# Antibody replacements against a bacterial SCP orthologue domain

The target is a bacterial SCP orthologue domain-containing protein from Actinospica acidithermotolerans.

Target sequence: MDRKELAAAVRESVRAFAQKVPGRSVELRVPPFVAVQCVEGPRHTRGTPPNIVETDAATWLALADGSLVWADAIADGRVRASGPRSDLSAFLPL

Starting antibody Fv (VH and VL, each numbered sequentially): VH: QVQLQQSGAELVRPGTSVKMSCKAAGYTFTNYDLGWIKQRPGHGLEWIGDIFPAFGIANYNEKFKVKATLTADTSSVTAYMQLSSLTSEDSAIYYCTRLAMSEDDYWGQGTLVTVSA VL: DIVMTQSPSSLAMSVGQKVTLSCKSSQSLPDSENEPVLFAWYQQKPGQSPKMLVYFVSRRASGVPDRFIGSGSGTDFTLTISSVQAEDLADYFCQQSSDDTVTFGAGTKLELK

The predicted pose of the binder on its target:
Amino acid sequence: MDRKELAAAVRESVRAFAQKVPGRSVELRVPPFVAVQCVEGPRHTRGTPPNIVETDAATWLALADGSLVWADAIADGRVRASGPRSDLSAFLPL
Amino acid sequence: QVQLQQSGAELVRPGTSVKMSCKAAGYTFTNYDLGWIKQRPGHGLEWIGDIFPAFGIANYNEKFKVKATLTADTSSVTAYMQLSSLTSEDSAIYYCTRLAMSEDDYWGQGTLVTVSA
Amino acid sequence: DIVMTQSPSSLAMSVGQKVTLSCKSSQSLPDSENEPVLFAWYQQKPGQSPKMLVYFVSRRASGVPDRFIGSGSGTDFTLTISSVQAEDLADYFCQQSSDDTVTFGAGTKLELK
């Protein structure tokens, strides 16, 4: 898999997640490829993001295809999730 | 705490190659892209490319595609950049960086390369 | 490639002054309702590595004082320093990463008058 294929896979799956779970209460970040707003709830309009989920490309793709379970990713420190709405386990795998 | 420690200054001759290193600490090396930036006086900052260590996959600025080779060694937690066919235009400070999509970014201290006839 | 053009190239200031730095992109940066614009501002003090001040156009990085205010959209982006301090003497660079390449502006040098 080359770098462009990796970028496309990450962007497509993150965008698919945002379409499946639309909203503006959580910022899902997969650096350096993409960030989206997702999950229903109060929209944050001030500087500090209230709910953030950040992870790497390999971890995200594994969560999306179901080969990695959310609870394990959190326990292993592979996902940084902060804020009361940042638990995405109910919406994964895609 | 995240640290990126770069190798020391290099004084090299035209036409040779140089390989510099960027040793990471304080985070999971395989989880983040590592970028390389060139800085010459008067030319600002130029992105050379980046590498994703988990897959060993690099992306290059077309300008540097022949000049630079990016690699990563996950066992030593170190990224490398090799510059080939050196000319005086390659004299610069080279940074490794974990360019952020979040509130924190991390940069190495830079490696000065001087290409002198 | 997206070219980032900064102005002014240099600027002399006195402590307490409001300073506005401009960065223009050669084409509109992608801006969708649910995806942040991938645009950042960096500061580089003499003898130091660059440091991010602002990401996603307007969000301050960790530890960055409130006097640094990023704004803009489309092709026009600004960094405002509401009340310049002596420690703000530095070069400032804008950066975009929205098309699988990363490009920086040539920089604005901020000098103490």

All structures and binding effects described here are predicted by computer rather than measured in a lab.

1. Q: Does VH E103→Y disrupt the antibody's association with the target? A: Yes, association is predicted to be badly disrupted. In the starting design, this CDR-H3 glutamate forms a salt bridge with target R29. Tyrosine is bulkier and uncharged, so the loss of that pairing is a plausible cause, though the variant cannot be placed on the target reliably enough to tell. The starting design remains the parent.

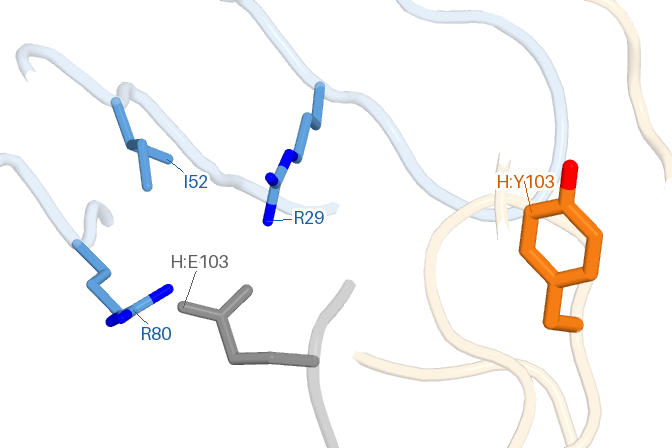
VH E103→Y, laid onto the parent's pose near target R29, I52 and R80, with the old side chain gray, the new one orange and target residues blue. Each close-up shows one of several predicted models, with close polar atoms joined by dashes; only those that persist from model to model count as bonds in the text.

2. Q: Compare the variant carrying VH N31→H, VH N59→R and VL E35→I with the parent: which binds more tightly? A: The parent is predicted to. There, VH N31 rests against target D56, VH N59 against target R3, and VL E35 forms a salt bridge with target R15. The replacements remove that acid and put a positive charge where R3 could repel it. Either might hurt, but the variant's pose is uncertain and no single replacement can be blamed.

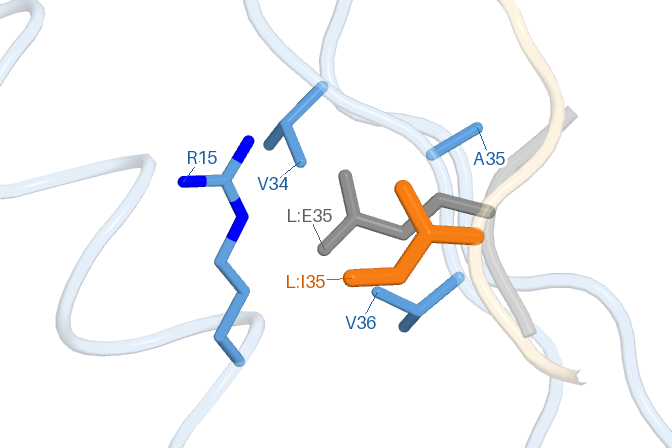
VL E35→I with target R15, V34, A35 and V36.

3. Q: How would binding shift if the antibody took on VH N31→S, VL S32→K and VL P36→K? A: It is predicted to strengthen. In CDR-L1, P36 simply lies against target A35. The lysine replacing it adds a backbone hydrogen bond to A35, contact with target Q37 and a salt bridge to target E27. VL K32 reaches target R15 despite their like charges, while VH S31 only grazes target D56 and R80. VL K36 looks the most useful, but this variant alone cannot divide the credit. All three carry forward into the new parent.

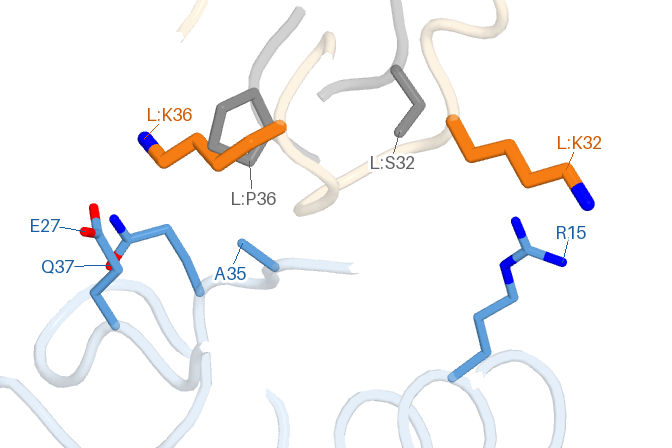
VL P36→K and S32→K with target R15, E27, A35 and Q37.

4. Q: Does VH D50→Y disrupt association with the target? A: Yes, the prediction is for weaker association. D50, in CDR-H2, forms a salt bridge with R3 on the target's first helix. Tyrosine makes only glancing contact with that arginine, which suggests that a larger surface is a poor substitute for a complementary charge here. D50 stays.

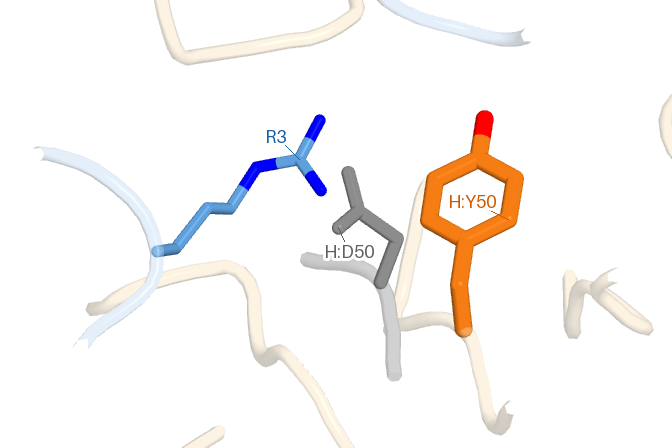
VH D50→Y with target R3.

5. Q: Which binds more tightly, the VL K36→P variant or the parent? A: The parent, according to the prediction. Restoring proline keeps contact with target A35 but gives up the salt bridge to target E27 and the backbone hydrogen bond, which proline has no amide hydrogen to donate. VH Y32 also loses its hold on target R80, and new hydrogen bonds elsewhere in CDR-L1 apparently fail to compensate. This reversal shows that VL K36 contributes in its own right, and it is kept.

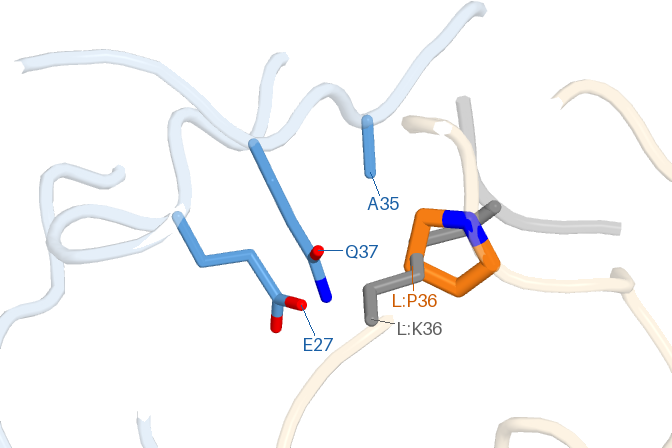
VL K36→P with target E27, A35 and Q37.

6. Q: How would binding shift with VH A58→T? A: It would be expected to strengthen. This CDR-H2 position only brushes target R3, whether it holds alanine or threonine, and the variant even loses a backbone hydrogen bond between VL D99 and target R11. The contacts do not explain the gain. A branched side chain may steady the loop, but that is conjecture. VH T58 joins the parent.

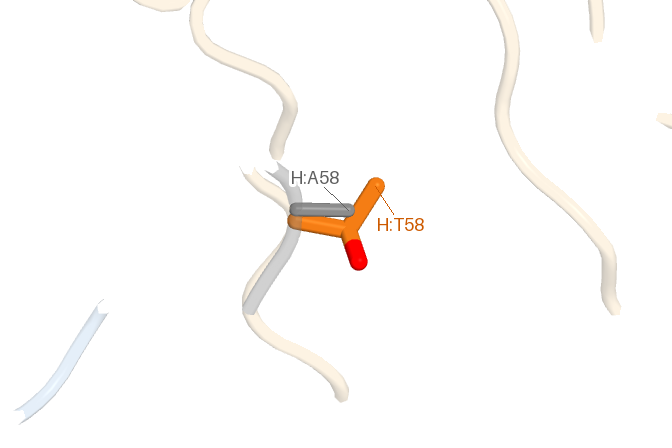
VH A58→T, with no target residue close enough to draw.

7. Q: Does VL S98→V disrupt association with the target? A: No, predicted association is essentially unaffected. The CDR-L3 serine has no consistent contact with the target, and valine just skims target R11. Trading a small polar side chain for a nonpolar one seems to matter little this far out. The parent keeps serine.

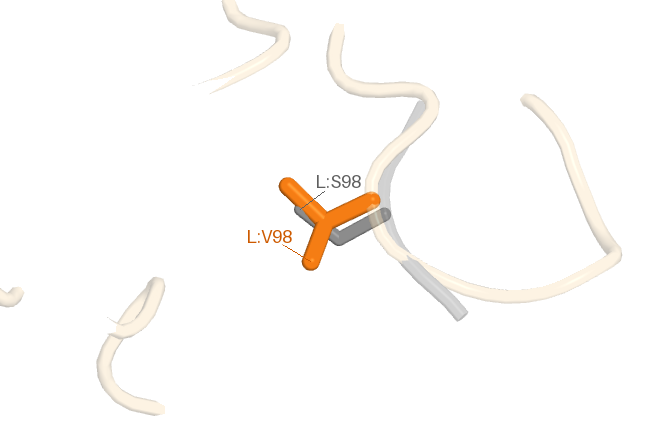
VL S98→V, with no target residue near enough to appear.

8. Q: Compare the VL N34→D variant with the parent: which binds more tightly? A: The parent is predicted to, by a wide margin. N34, in CDR-L1, hydrogen-bonds to target R24 and pairs backbone to backbone with target Q37. Aspartate keeps the backbone pairing but loses the R24 bond, even though an acid might seem a natural partner for arginine. VH M101 also slips off target R29. The neutral amide may suit this spot better, perhaps because VL E33 and E35 already flank it with negative charge. N34 stays.

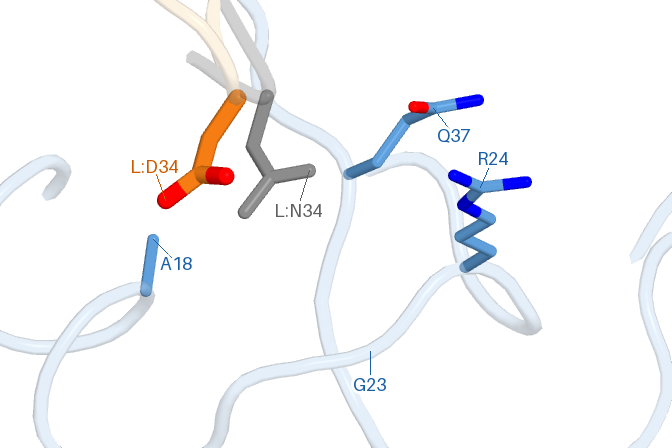
VL N34→D with target A18, G23, R24 and Q37.

9. Q: How would binding shift if the antibody took on VL D100→W? A: It is predicted to weaken sharply. This CDR-L3 aspartate forms a salt bridge with target R11. Tryptophan instead lies against target K4 and A7, and VL S98 picks up a backbone hydrogen bond to R11. Those contacts seem to be worth much less than an acid facing this basic helix, and the parent is unchanged.

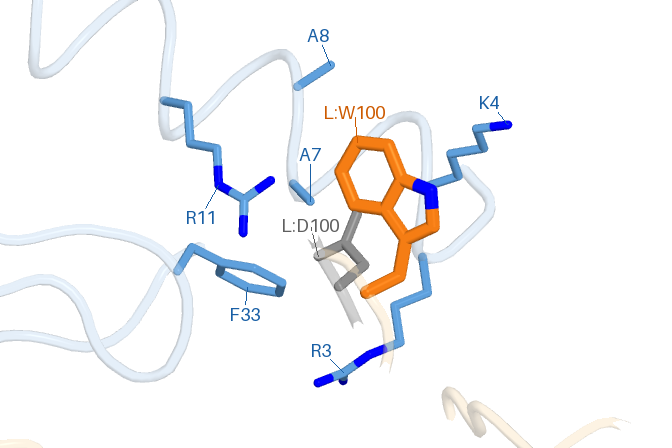
VL D100→W with target R3, K4, A7 and R11.

10. Q: Does VL R59→N disrupt association with the target? A: Yes, association is computed to weaken. From CDR-L2, R59 forms a salt bridge with target E27 and leans on target loop residues G47 and P49. The shorter, neutral asparagine makes no lasting contact. The arginine's reach and charge apparently outweigh the cost of sitting near the like-charged target R29, so it is retained.

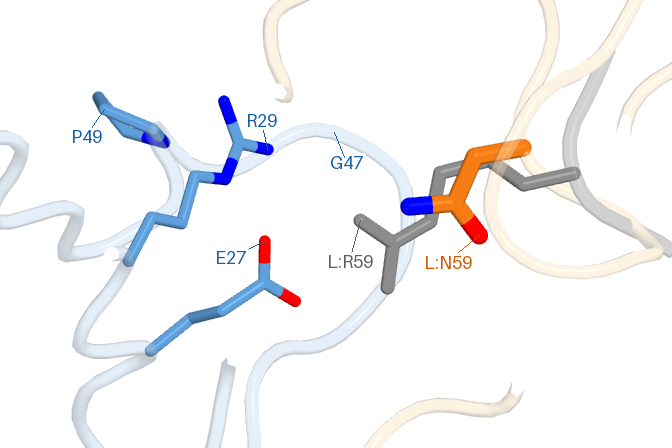
VL R59→N with target E27, R29, G47 and P49.

11. Q: Which binds more tightly, the VH S31→N variant or the parent? A: The prediction favors the parent. In CDR-H1, serine lightly touches target D56, and asparagine adds equally faint contacts with target G77 and R80. These offer no clear reason for the decline. Still, undoing the earlier replacement by itself shows that the smaller serine is preferred in this parent, and it stays.

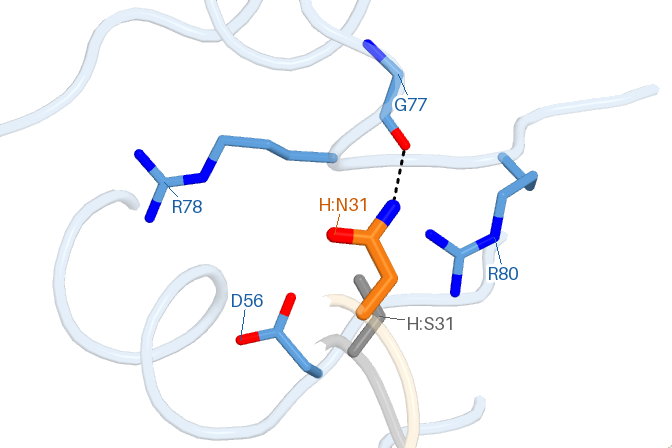
VH S31→N with target D56, G77, R78 and R80.

12. Q: How would binding shift with VL V102→I? A: It is predicted to strengthen. Neither valine nor isoleucine makes sustained contact with the target from this CDR-L3 position. The visible change is in CDR-L1, where VL N34 now nestles against target Q37. Any benefit is probably indirect, with the extra carbon perhaps adjusting how the antibody's loops fit together. This variant becomes the parent.

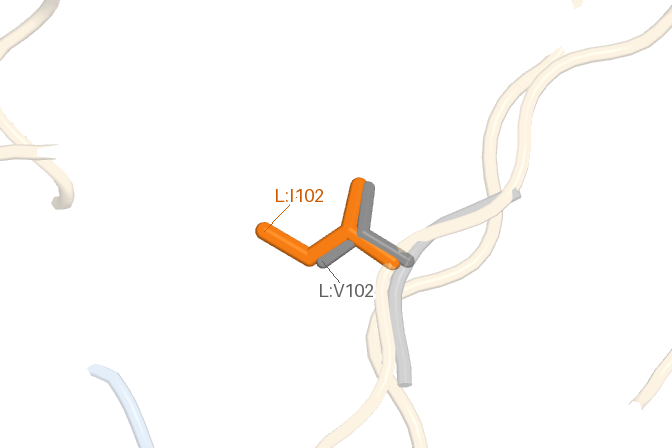
VL V102→I, with no target residue within drawing range.

13. Q: Does VL D100→W disrupt association now that the parent carries VL I102? A: Yes, predicted association is again disrupted, though less severely. In this parent, D100 forms salt bridges with both target R3 and R11. Tryptophan trades them for a backbone hydrogen bond to R3 and contact with target K4. VL S97 and S98 gain backbone hydrogen bonds to R11, while VH I57 loses touch with R3. Both tests point to a need for negative charge here, and D100 is kept.

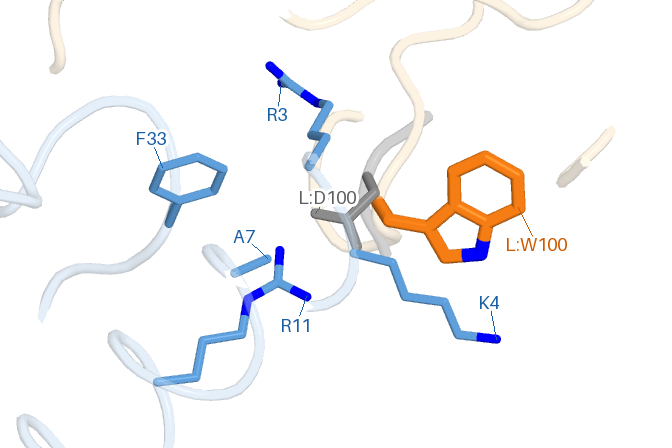
VL D100→W with target R3, K4, A7, R11 and F33.

14. Q: Compare the VH Y32→F variant with the parent: which binds more tightly? A: The parent is expected to. This CDR-H1 tyrosine sits against target E54 and R80 and hydrogen-bonds to R80. Phenylalanine still meets R80 but loses the hydrogen bond and the E54 contact, and VL N34 fits less closely against target Q37. Since the side chains differ only by a hydroxyl, that group probably helps anchor the ring on this charged patch. Tyrosine stays.

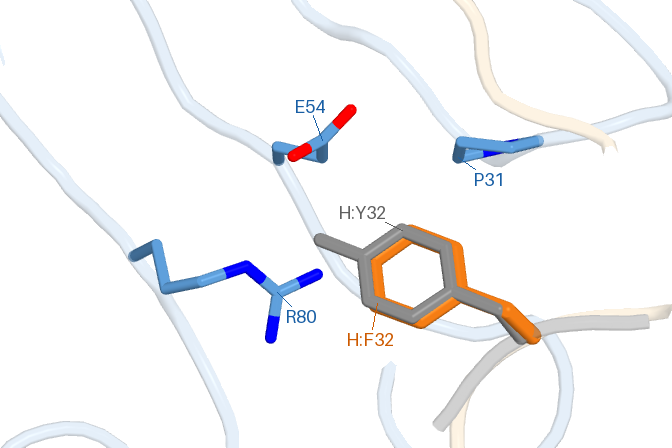
VH Y32→F with target P31, E54 and R80.

15. Q: How would binding shift if the antibody took on VH S31→E, VH N59→Y and VL R59→M? A: It is predicted to weaken greatly. Methionine cannot reproduce the salt bridge from VL R59 to target E27. Glutamate brings an acid to a position near target D56, and tyrosine adds bulk where VH N59 meets target R3. With no dependable pose for the variant, these remain possible explanations whose shares cannot be separated. None of the replacements is kept.

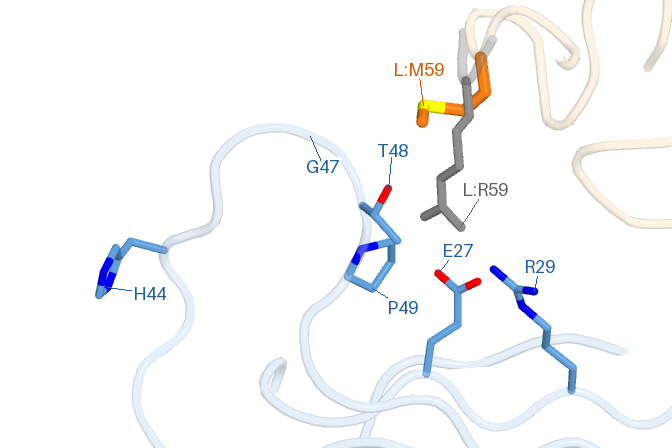
VL R59→M with target E27, R29, G47 and P49.

16. Q: Does combining VH L99→F, VL N34→F and VL K36→D disrupt association with the target? A: Yes, severe disruption is predicted. VL F34 lies against target R24 and Q37, and both CDR-L1 positions keep their backbone hydrogen bonds. However, VL D36 puts a negative charge near target E27, even as it hydrogen-bonds to Q37. In CDR-H3, VH F99 is as marginal as leucine was, just grazing target P31, and VL D100 loses its salt bridge to target R3. Repulsion from E27 is a reasonable suspect, but the replacements are not tested separately. The parent stands.

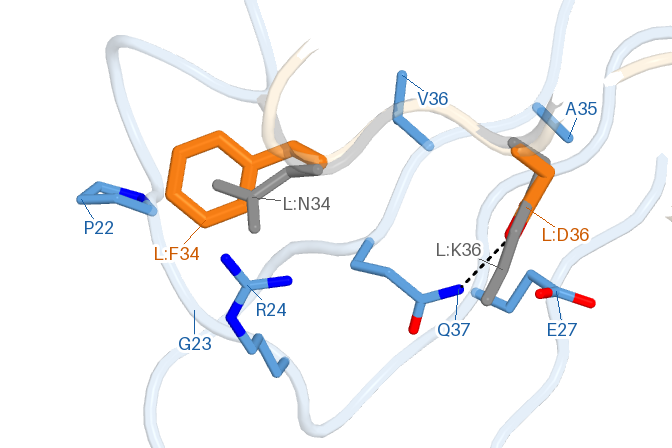
VL N34→F and K36→D with target R24, E27, A35 and Q37.

The best design overall is variant 12, which carries VH N31→S and A58→T with VL S32→K, P36→K and V102→I. It is predicted to bind far better than the starting antibody, and its interface is modelled with confidence.

Final sequence: VH: QVQLQQSGAELVRPGTSVKMSCKAAGYTFTSYDLGWIKQRPGHGLEWIGDIFPAFGITNYNEKFKVKATLTADTSSVTAYMQLSSLTSEDSAIYYCTRLAMSEDDYWGQGTLVTVSA VL: DIVMTQSPSSLAMSVGQKVTLSCKSSQSLPDKENEKVLFAWYQQKPGQSPKMLVYFVSRRASGVPDRFIGSGSGTDFTLTISSVQAEDLADYFCQQSSDDTITFGAGTKLELK

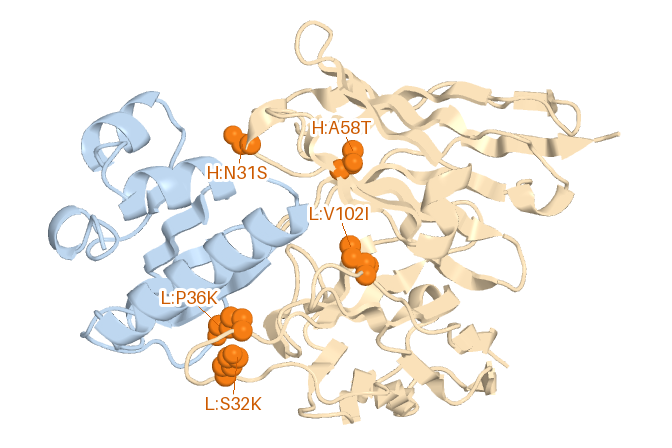
The final complex, with the target pale blue, the antibody pale orange and the side chains that differ from the start as orange spheres.

For this target, the predictions favor acids facing its arginines: VH D50 at R3, VL D100 at R3 and R11, and VL E35 at R15, though E35 is never tested alone. They also favor VH E103, which pairs with target R29 at the start and hydrogen-bonds to target T48 in the final model. Target E27 calls for a long, basic partner, supplied by VL R59.

Along the target strand at A35 and Q37, the models prefer backbone pairing from CDR-L1, with asparagine at VL 34 and lysine at VL 36. Target R80 suits the ring and hydroxyl of VH Y32. VH M101, never varied, covers the nonpolar target stretch from P31 to V34. Serine at VH 31, threonine at VH 58 and isoleucine at VL 102 help with little or no direct contact.

The predictions argue against swapping the interface acids for aromatics, shortening VL R59 to a neutral residue, removing the hydroxyl of VH Y32, or placing aspartate at VL 34 or proline at VL 36.